User: The target is an HTH tetR-type domain-containing protein from bacteria.

Target sequence: MARIKEFDRDEALDAAIAVFREHGFEGTSTEMLLKAMKIGRQSLYDTFGDKWKLYCLAVERYSASETSAHIALLRGKPRALEGIRLVMERVVDNANQACLGVNSICEFGQSRPDLAALHHAADRRLKNVVVERIREAQAAGDLAVSLPAEAVADFLVANIAGIRIAARGGARREHLQSLSRLALRAVT

Starting minibinder sequence: MSEERRERILKIFEENIEQLIKTFKDRVDDALSFGFPELVKIEYEFFVEDVKEVTKVHKELLSQ

Structure prediction before any mutation:
């Protein structure tokens, strides 16, 4: 049917995300993708190019969705520290779930410049909003100006990565919550 | 409001806007260079949203 165009691009991409999230790039066959996405081989190549381009678009969509969720929390509270606390809580709550963004970095590192650029873009947008919120709090007199806003943001982003690593290493929720609280205390 | 506080609020707005512009340009350049032109619209939507939010907060700081 012309209305459906034989498939919905976004739904197909979400199905691909689920497969790549579970199996990684190397563990995913084209047949697994076609079955999950419910599309034909020609449609995959016409729409996405190849398996690698599909993977990059899947990683970008996943990372953009995660970044947007964090940004909604950062901007959803009048006070910057409350927004940051909610982001840290979300990181703790989701730390044991498979993260396509983290798994993609673990699988490829810096070996693919196009994929690396997508990861840097997602990280940059999140950090920019954290810096924005810290600068606003400093301008309002809610936080001291003794630490540069970019340094505070770098510290918080590093702690988010640390919480995710600790969770993958088997740390329990109470430990992850303690890491979050200490990170927040250090920047107040 | 003191002149010093007003100047600081203006400077922070300028810094935030310059940061958004640089990020937008870099993301669009990367999307095109690496063969992902479909991401340009998404970056445009993010840029528009982020500018609106920074502007809103700047106006709030100046009115207080």
């Amino acid at each position: 049917m012309a209305r459906i165009k034989e498939f919905d691009r976004d739904e197909a991409l979400d199905a691909a995300i689920a497969v790549f999230r579970e199996h990684g790039f190397e563990g995913t066959s084209t047949e697994m993708l076609l079955k999950a996405m419910k599309i034909g081989r020609q449609s995959l190549y016409d729409t996405f190019g190849d398996k690698w381009k599909l993977y990059c678009l899947a990683v970008e969509r996943y990372s953009a969705s995660e970044t947007s969720a964090h940004i909604a929390l950062l901007r959803g509270k009048p006070r910057a520290l409350e927004g940051i606390r909610l982001v840290m809580e979300r990181v703790v709550d989701n730390a044991n779930q498979a993260c396509l963004g983290v798994n993609s970095i673990c699988e490829f590192g810096q070996s693919r410049p196009d994929l690396a650029a997508l990861h840097h873009a997602a990280d940059r947008r999140l950090k920019n909003v954290v810096v924005e919120r810290i600068r606003e709090a400093q301008a309002a007199g809610d936080l001291a100006v003794s630490l540069p806003a970019e340094a505070v943001a770098d510290f918080l982003v590093a702690n988010i990565a640390g919480i995710r690593i600790a969770a993958r290493g088997g740390a329990r929720r109470e430990h992850l919550q303690s890491l979050s609280r200490l990170a927040l205390r250090a920047v107040t | 409001m003191s002149e010093e506080r007003r100047e600081r609020i203006l400077k922070i707005f300028e810094e935030n806007i310059e940061q958004l512009i640089k990020t937008f340009k870099d993301r669009v350049d990367d999307a095109l260079s690496f063969g992902f032109p479909e991401l340009v619209k998404i970056e445009y939507e993010f840029f528009v949203e982020d500018v609106k939010e920074v502007t809103k907060v700047h106006k709030e700081l100046l009115s207080q």

Reply: All structures and binding effects described here are computed predictions that only experiments could confirm.

User: The first candidate combines R8F and D50Y. Binder Arg8 only grazes target Gln138, while Asp50 forms salt bridges with target Arg75 and Arg125. What happens?

Reply: It is predicted to bind far worse than the start, which remains the incumbent. No reliable binding arrangement emerges. Losing the salt bridges is a plausible cause, though this pair cannot separate the two effects.

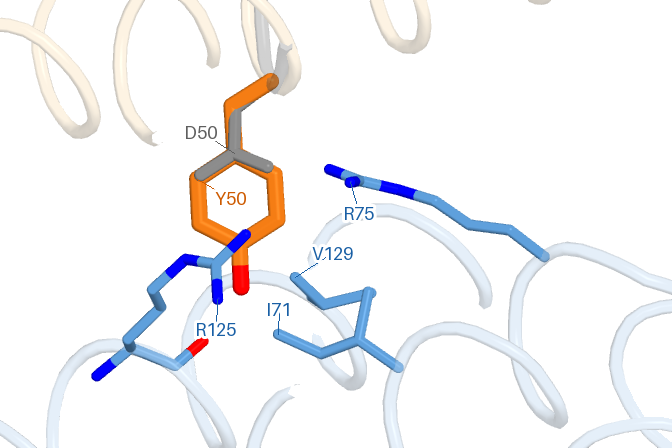
D50Y overlaid on the starting pose near target Arg75 and Arg125, with the old side chain gray, the new one orange and target residues blue. Throughout, dashed lines are the polar contacts of just the one model drawn; some don't hold up in repeat predictions, and the text doesn't count them.

User: What about F34Y? Phe34, on the binder's first helix, rests against target Pro113, Asp114 and Ala117.

Reply: Predicted binding is about the same, so Phe34 stays. Tyrosine covers the same residues, suggesting that the ring does the work and the hydroxyl adds little.

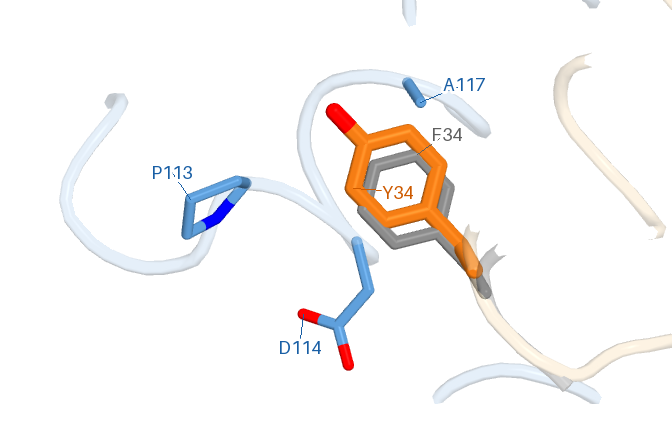
F34Y beside target Pro113, Asp114 and Ala117.

User: And D50Y alone, replacing the second-helix aspartate that pairs with target Arg75 and Arg125?

Reply: This candidate is predicted to bind far worse, with no dependable pose. D50Y is therefore damaging even without R8F, probably because a bulky, neutral ring cannot balance the arginines' positive charge.

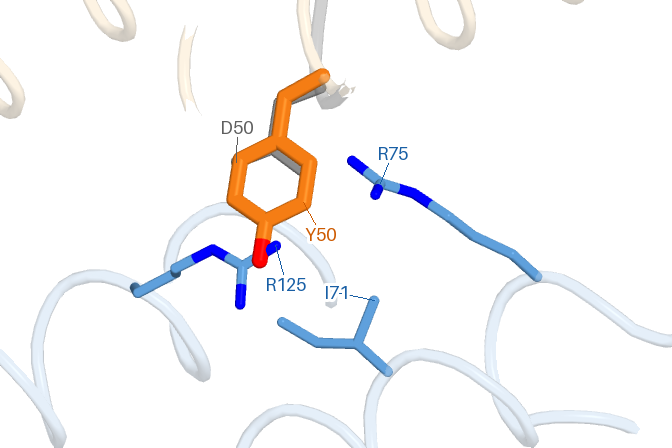
D50Y overlaid on the starting pose near target Ile71, Arg75 and Arg125.

User: Next come R27Y and L39F. Binder Arg27 touches target Ala121 and hydrogen-bonds to its backbone, and Leu39 lies against target Leu57 and Glu60.

Reply: The pair is predicted to bind worse and is dropped. Its placement is uncertain. Either ring might fit poorly against the target's helices, but neither can be singled out.

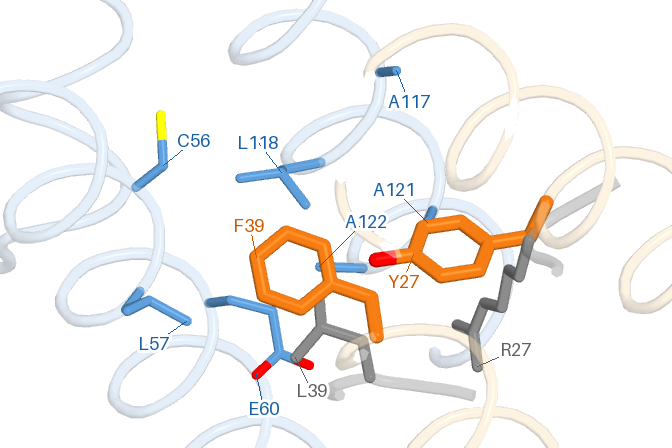
R27Y and L39F with target Leu57, Glu60, Leu118 and Ala121.

User: What does E43Y do? Glu43, on the binder's second helix, sits close to target Glu60.

Reply: It is predicted to bind far better and becomes the incumbent. Tyr43 lies against target Glu60 and hydrogen-bonds to it, while binder Glu15 gains packing against target Arg135. The likely benefit is that a favorable contact replaces repulsion between two acids.

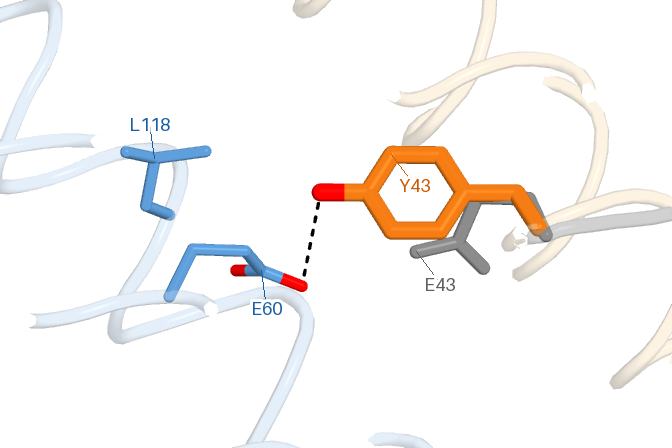
E43Y beside target Glu60 and Leu118.

User: How about L61K? Leu61, near the end of the binder's second helix, contacts target Ala139.

Reply: Predicted binding is far worse, and Leu61 stays. The complex is too uncertain to interpret, but a charged lysine probably suits the alanine's small nonpolar surface less well than leucine.

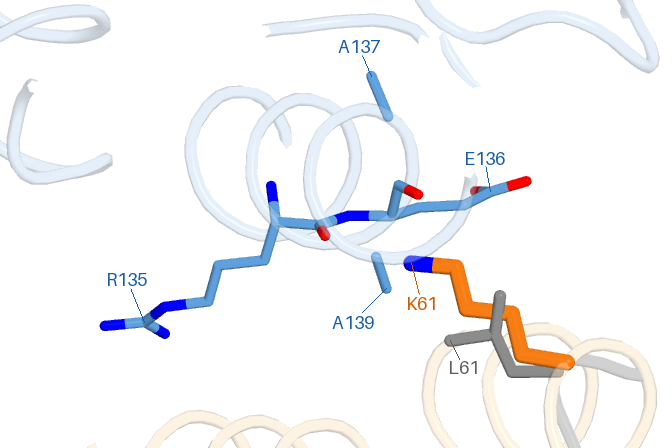
L61K overlaid on the incumbent's pose near target Glu136 and Ala139.

User: Consider E15K with D50P. Binder Glu15 forms a salt bridge with target Arg135, as Asp50 does with target Arg75 and Arg125.

Reply: Together they are predicted to bind far worse, without a trustworthy pose. Lysine could repel the target's arginine, while proline removes a charge and may distort the binder's helix. Their separate shares are unknown.

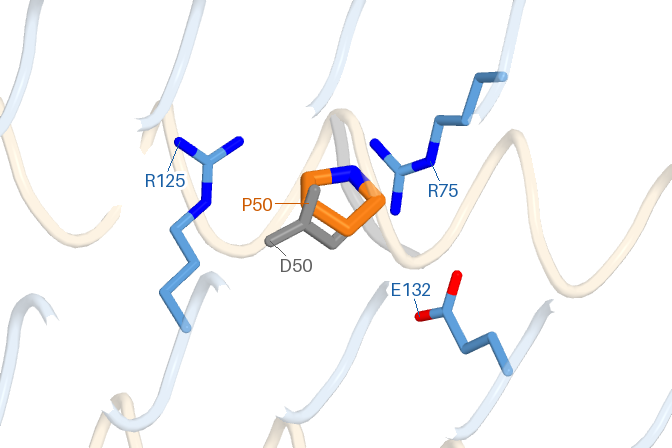
D50P overlaid on the incumbent's pose near target Arg75, Arg125 and Glu132.

User: What if Y43L replaces the tyrosine that touches and hydrogen-bonds to target Glu60?

Reply: The leucine version is predicted to bind far worse, and its position on the target is unresolved. Leucine also avoids the original repulsion, so tyrosine apparently offers more than the removal of a negative charge.

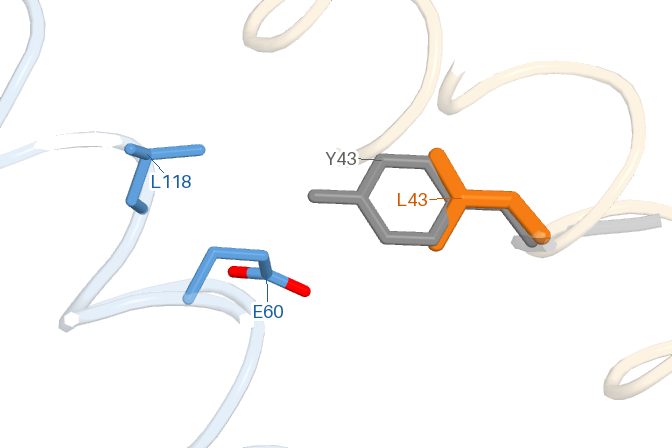
Y43L overlaid on the incumbent's pose near target Glu60 and Leu118.

User: Take I12K and D26E, both on the binder's first helix. Ile12 leans on target Arg135, and Asp26 forms a salt bridge with target Arg124.

Reply: This candidate is predicted to bind far worse and has no reliable pose. A lysine beside the target's Arg135 is a reasonable suspect, although the longer acid at position 26 could also contribute.

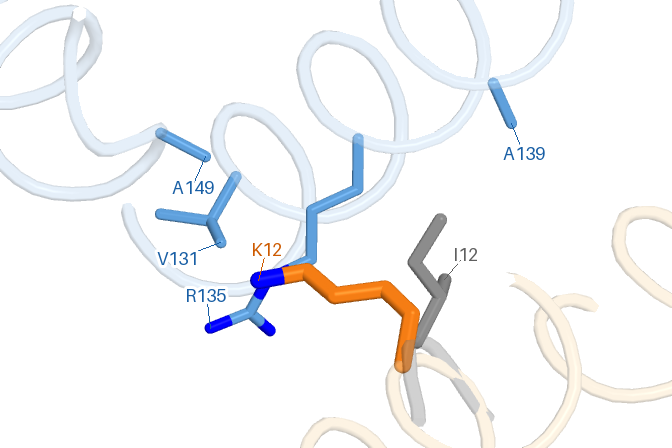
I12K overlaid on the incumbent's pose near target Val131, Arg135 and Ala139.

User: And L20K? Leu20, on the same helix, only brushes target Asn128 and Glu132.

Reply: Far worse binding is predicted. Lys20 forms a salt bridge with target Glu132 but also approaches target Arg75, and binder Glu15 loses its packing against target Arg135. Repulsion and the cost of partly burying a charge may outweigh the new bridge.

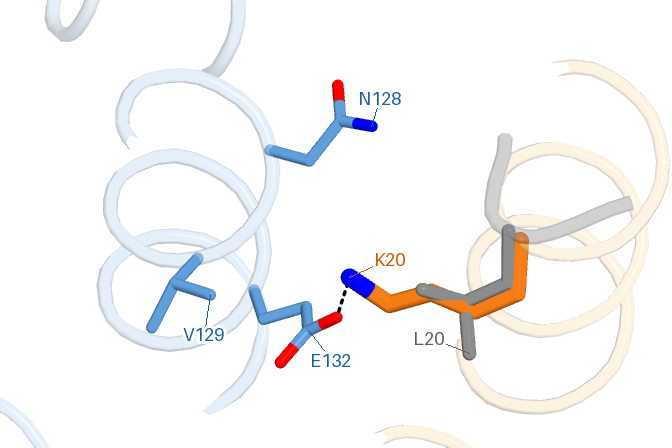
L20K beside target Asn128, Val129 and Glu132.

User: What about N16K with S63A? Binder Asn16 touches target Glu132 and hydrogen-bonds to target Arg135, while binder Ser63 has no consistent partner.

Reply: The pair is predicted to bind far worse, leaving the new contacts uncertain. N16K seems the likelier cause, since it trades a hydrogen-bond acceptor for a positive charge beside an arginine, but it is not tested alone.

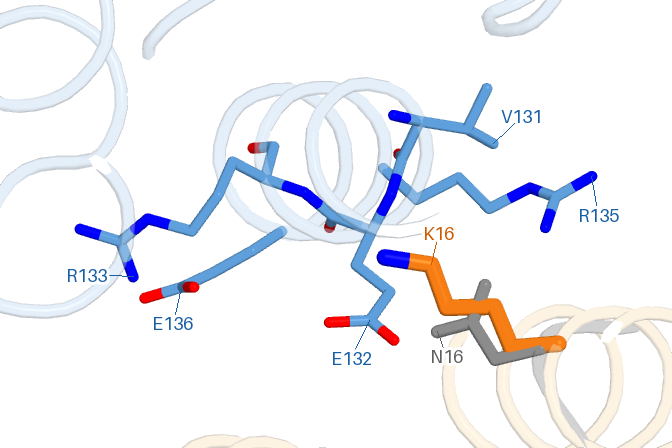
N16K overlaid on the incumbent's pose near target Glu132 and Arg135.

User: How does Y43F fare? Binder Tyr43 meets target Glu60 through both packing and a hydrogen bond.

Reply: It is predicted to bind far worse, so Tyr43 stays. Phenylalanine still rests against target Glu60 but cannot make the hydrogen bond. Together with the leucine result, this suggests that the hydroxyl matters in this incumbent.

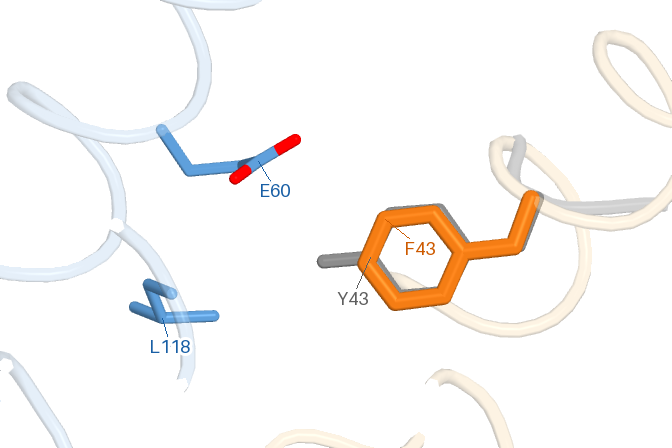
Y43F beside target Glu60 and Leu118.

User: Then F34N, where the binder's ring covers target Pro113, Asp114 and Ala117?

Reply: With asparagine, the design is predicted to bind far worse and finds no convincing placement. Since tyrosine is tolerated, this patch seems to favor a broad ring over a small polar side chain.

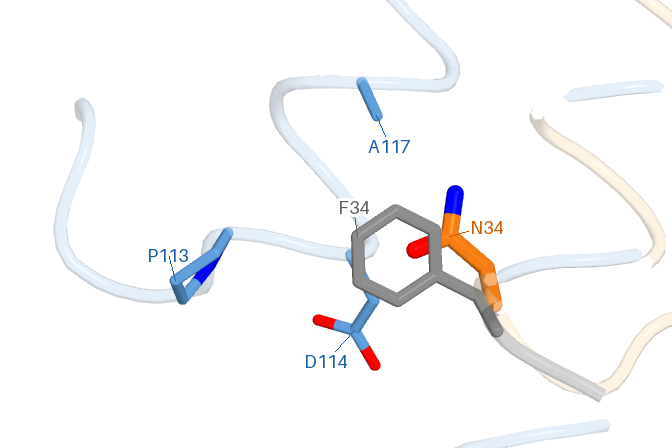
F34N beside target Pro113, Asp114 and Ala117.

User: What does L20N do, given Leu20's faint contact with target Asn128 and Glu132?

Reply: This candidate is predicted to bind better and becomes the incumbent, carrying E43Y with it. Asn20 hydrogen-bonds to target Glu132, and binder Gln19 gains hydrogen bonds to that glutamate and the backbone of target Asn128. A compact, neutral amide probably satisfies this polar site without lysine's charge conflict.

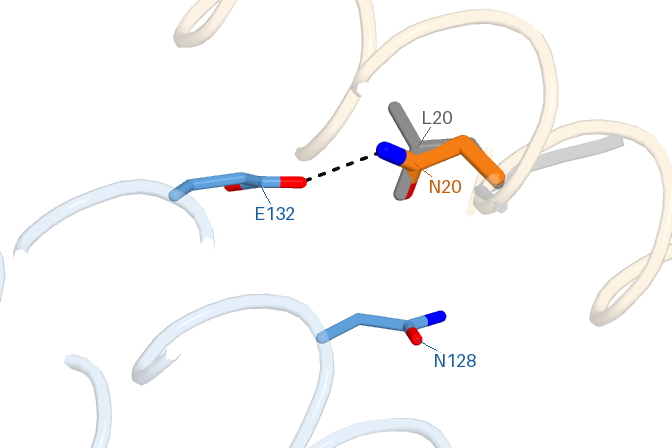
L20N beside target Asn128 and Glu132.

User: How about D50E, which lengthens the acid bridging target Arg75 and Arg125?

Reply: It is predicted to bind far worse. Glu50 keeps the bridge to target Arg75, loses the one to Arg125 and approaches the target's negative Glu132. Other contacts vanish too: binder Glu49's bridge to target Arg75, Arg5's hydrogen bond to the target's Ala139 backbone, and Glu15's packing against target Arg135. Length appears to matter here as well as charge.

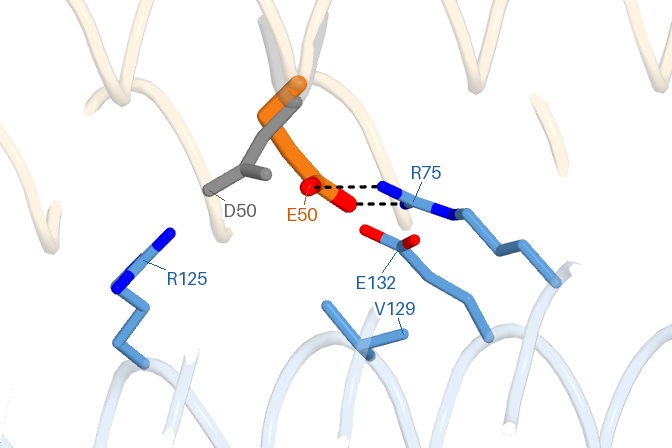
D50E among target Arg75, Arg125 and Glu132.

User: Next are L39H and F46Q, on the binder's second helix. Leu39 contacts target Leu57 and Glu60, and Phe46 lies against target Ala64 and Arg125.

Reply: Predicted binding is far worse, and neither is kept. His39 touches target Glu60 and Leu118 but leaves Leu57, while Gln46 retains only target Arg125. Binder Arg27 gains contact with that arginine, but binder Arg5, Gln19 and Asp26 each lose a polar interaction. Reduced nonpolar packing at either substituted position may be responsible.

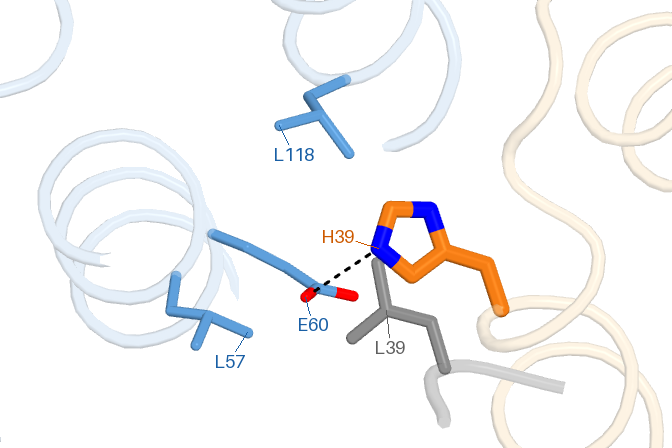
L39H beside target Leu57, Glu60 and Leu118.

User: And E15R with E49D? Binder Glu15 pairs with target Arg135, and Glu49 with target Arg75 and Arg125.

Reply: The combination is predicted to bind far worse, with no clear docking arrangement. Arg15 may repel the target's Arg135, and the shorter Asp49 may fall short of its partners. Either could explain the decline.

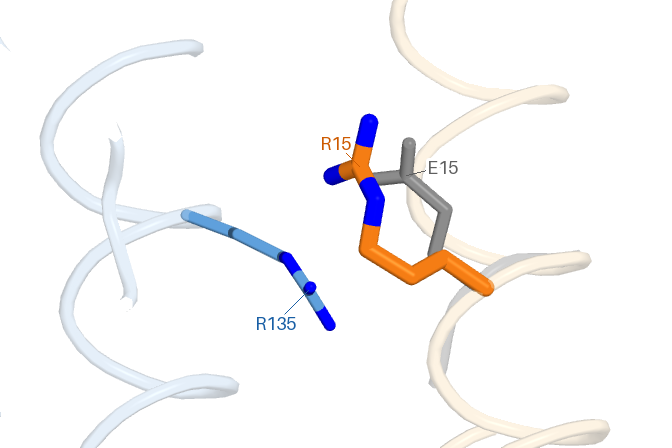
E15R overlaid on the incumbent's pose near target Arg135.

User: What about E15D with R27A? Binder Glu15 touches target Arg135 and forms a salt bridge with it. Binder Arg27 now bridges to target Glu60, contacts Ala121 and sits near the target's Arg125.

Reply: This candidate is predicted to bind far better and becomes the incumbent. Asp15 only skims target Arg135, and Ala27 hardly reaches target Ala121. Binder Asp26 loses its bridge to target Arg124, and Tyr43 loses both its packing and its hydrogen bond with target Glu60. These losses do not explain the gain. Relief of repulsion near target Arg125 is possible, but neither substitution can take the credit alone.

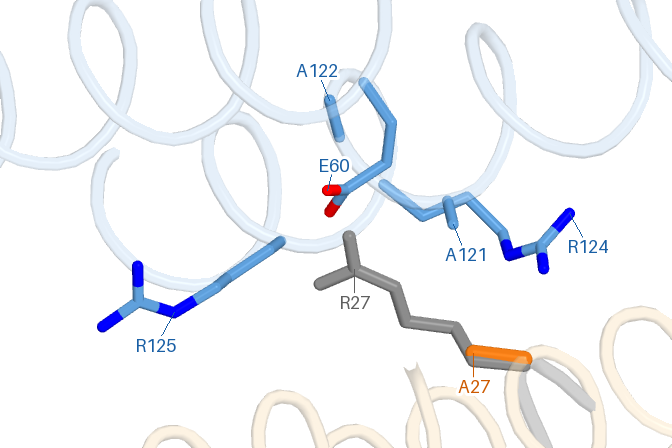
R27A beside target Glu60, Ala121 and Arg125.

User: Which design ranks highest overall?

Reply: The one carrying E15D, L20N, R27A and E43Y. It is predicted to bind far better than the start, with a confidently modelled interface.

Its sequence: MSEERRERILKIFEDNIEQNIKTFKDAVDDALSFGFPELVKIYYEFFVEDVKEVTKVHKELLSQ

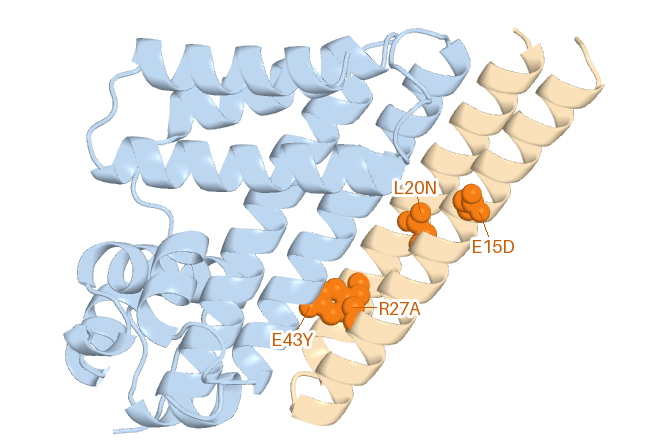
The whole final complex, with the target pale blue, the binder pale orange and side chains that differ from the start as orange spheres.

User: So what does this target want from a binder?

Reply: The predictions favor acids facing target Arg75 and Arg125: glutamate at binder position 49 and, most clearly, aspartate at 50. Around target Asn128, Glu132 and Arg135, they favor neutral hydrogen-bonding side chains, namely the binder's Asn16, Gln19, Asn20 and Thr23.

They also favor an aromatic ring at binder position 34. The binder's Ile12, Phe36, Leu39 and Phe46 supply further nonpolar packing, though none is tested alone, and leucine is preferred to lysine at 61. Tyrosine ranks best of the residues tried at 43, even though its contact with target Glu60 is absent from the final model. Binder Asp15 and Ala27 are supported only as a pair.

The predictions argue against adding positive charges near the target's arginines, placing glutamate at 43 opposite target Glu60, enlarging binder Asp50, or making the main packing side chains small and polar.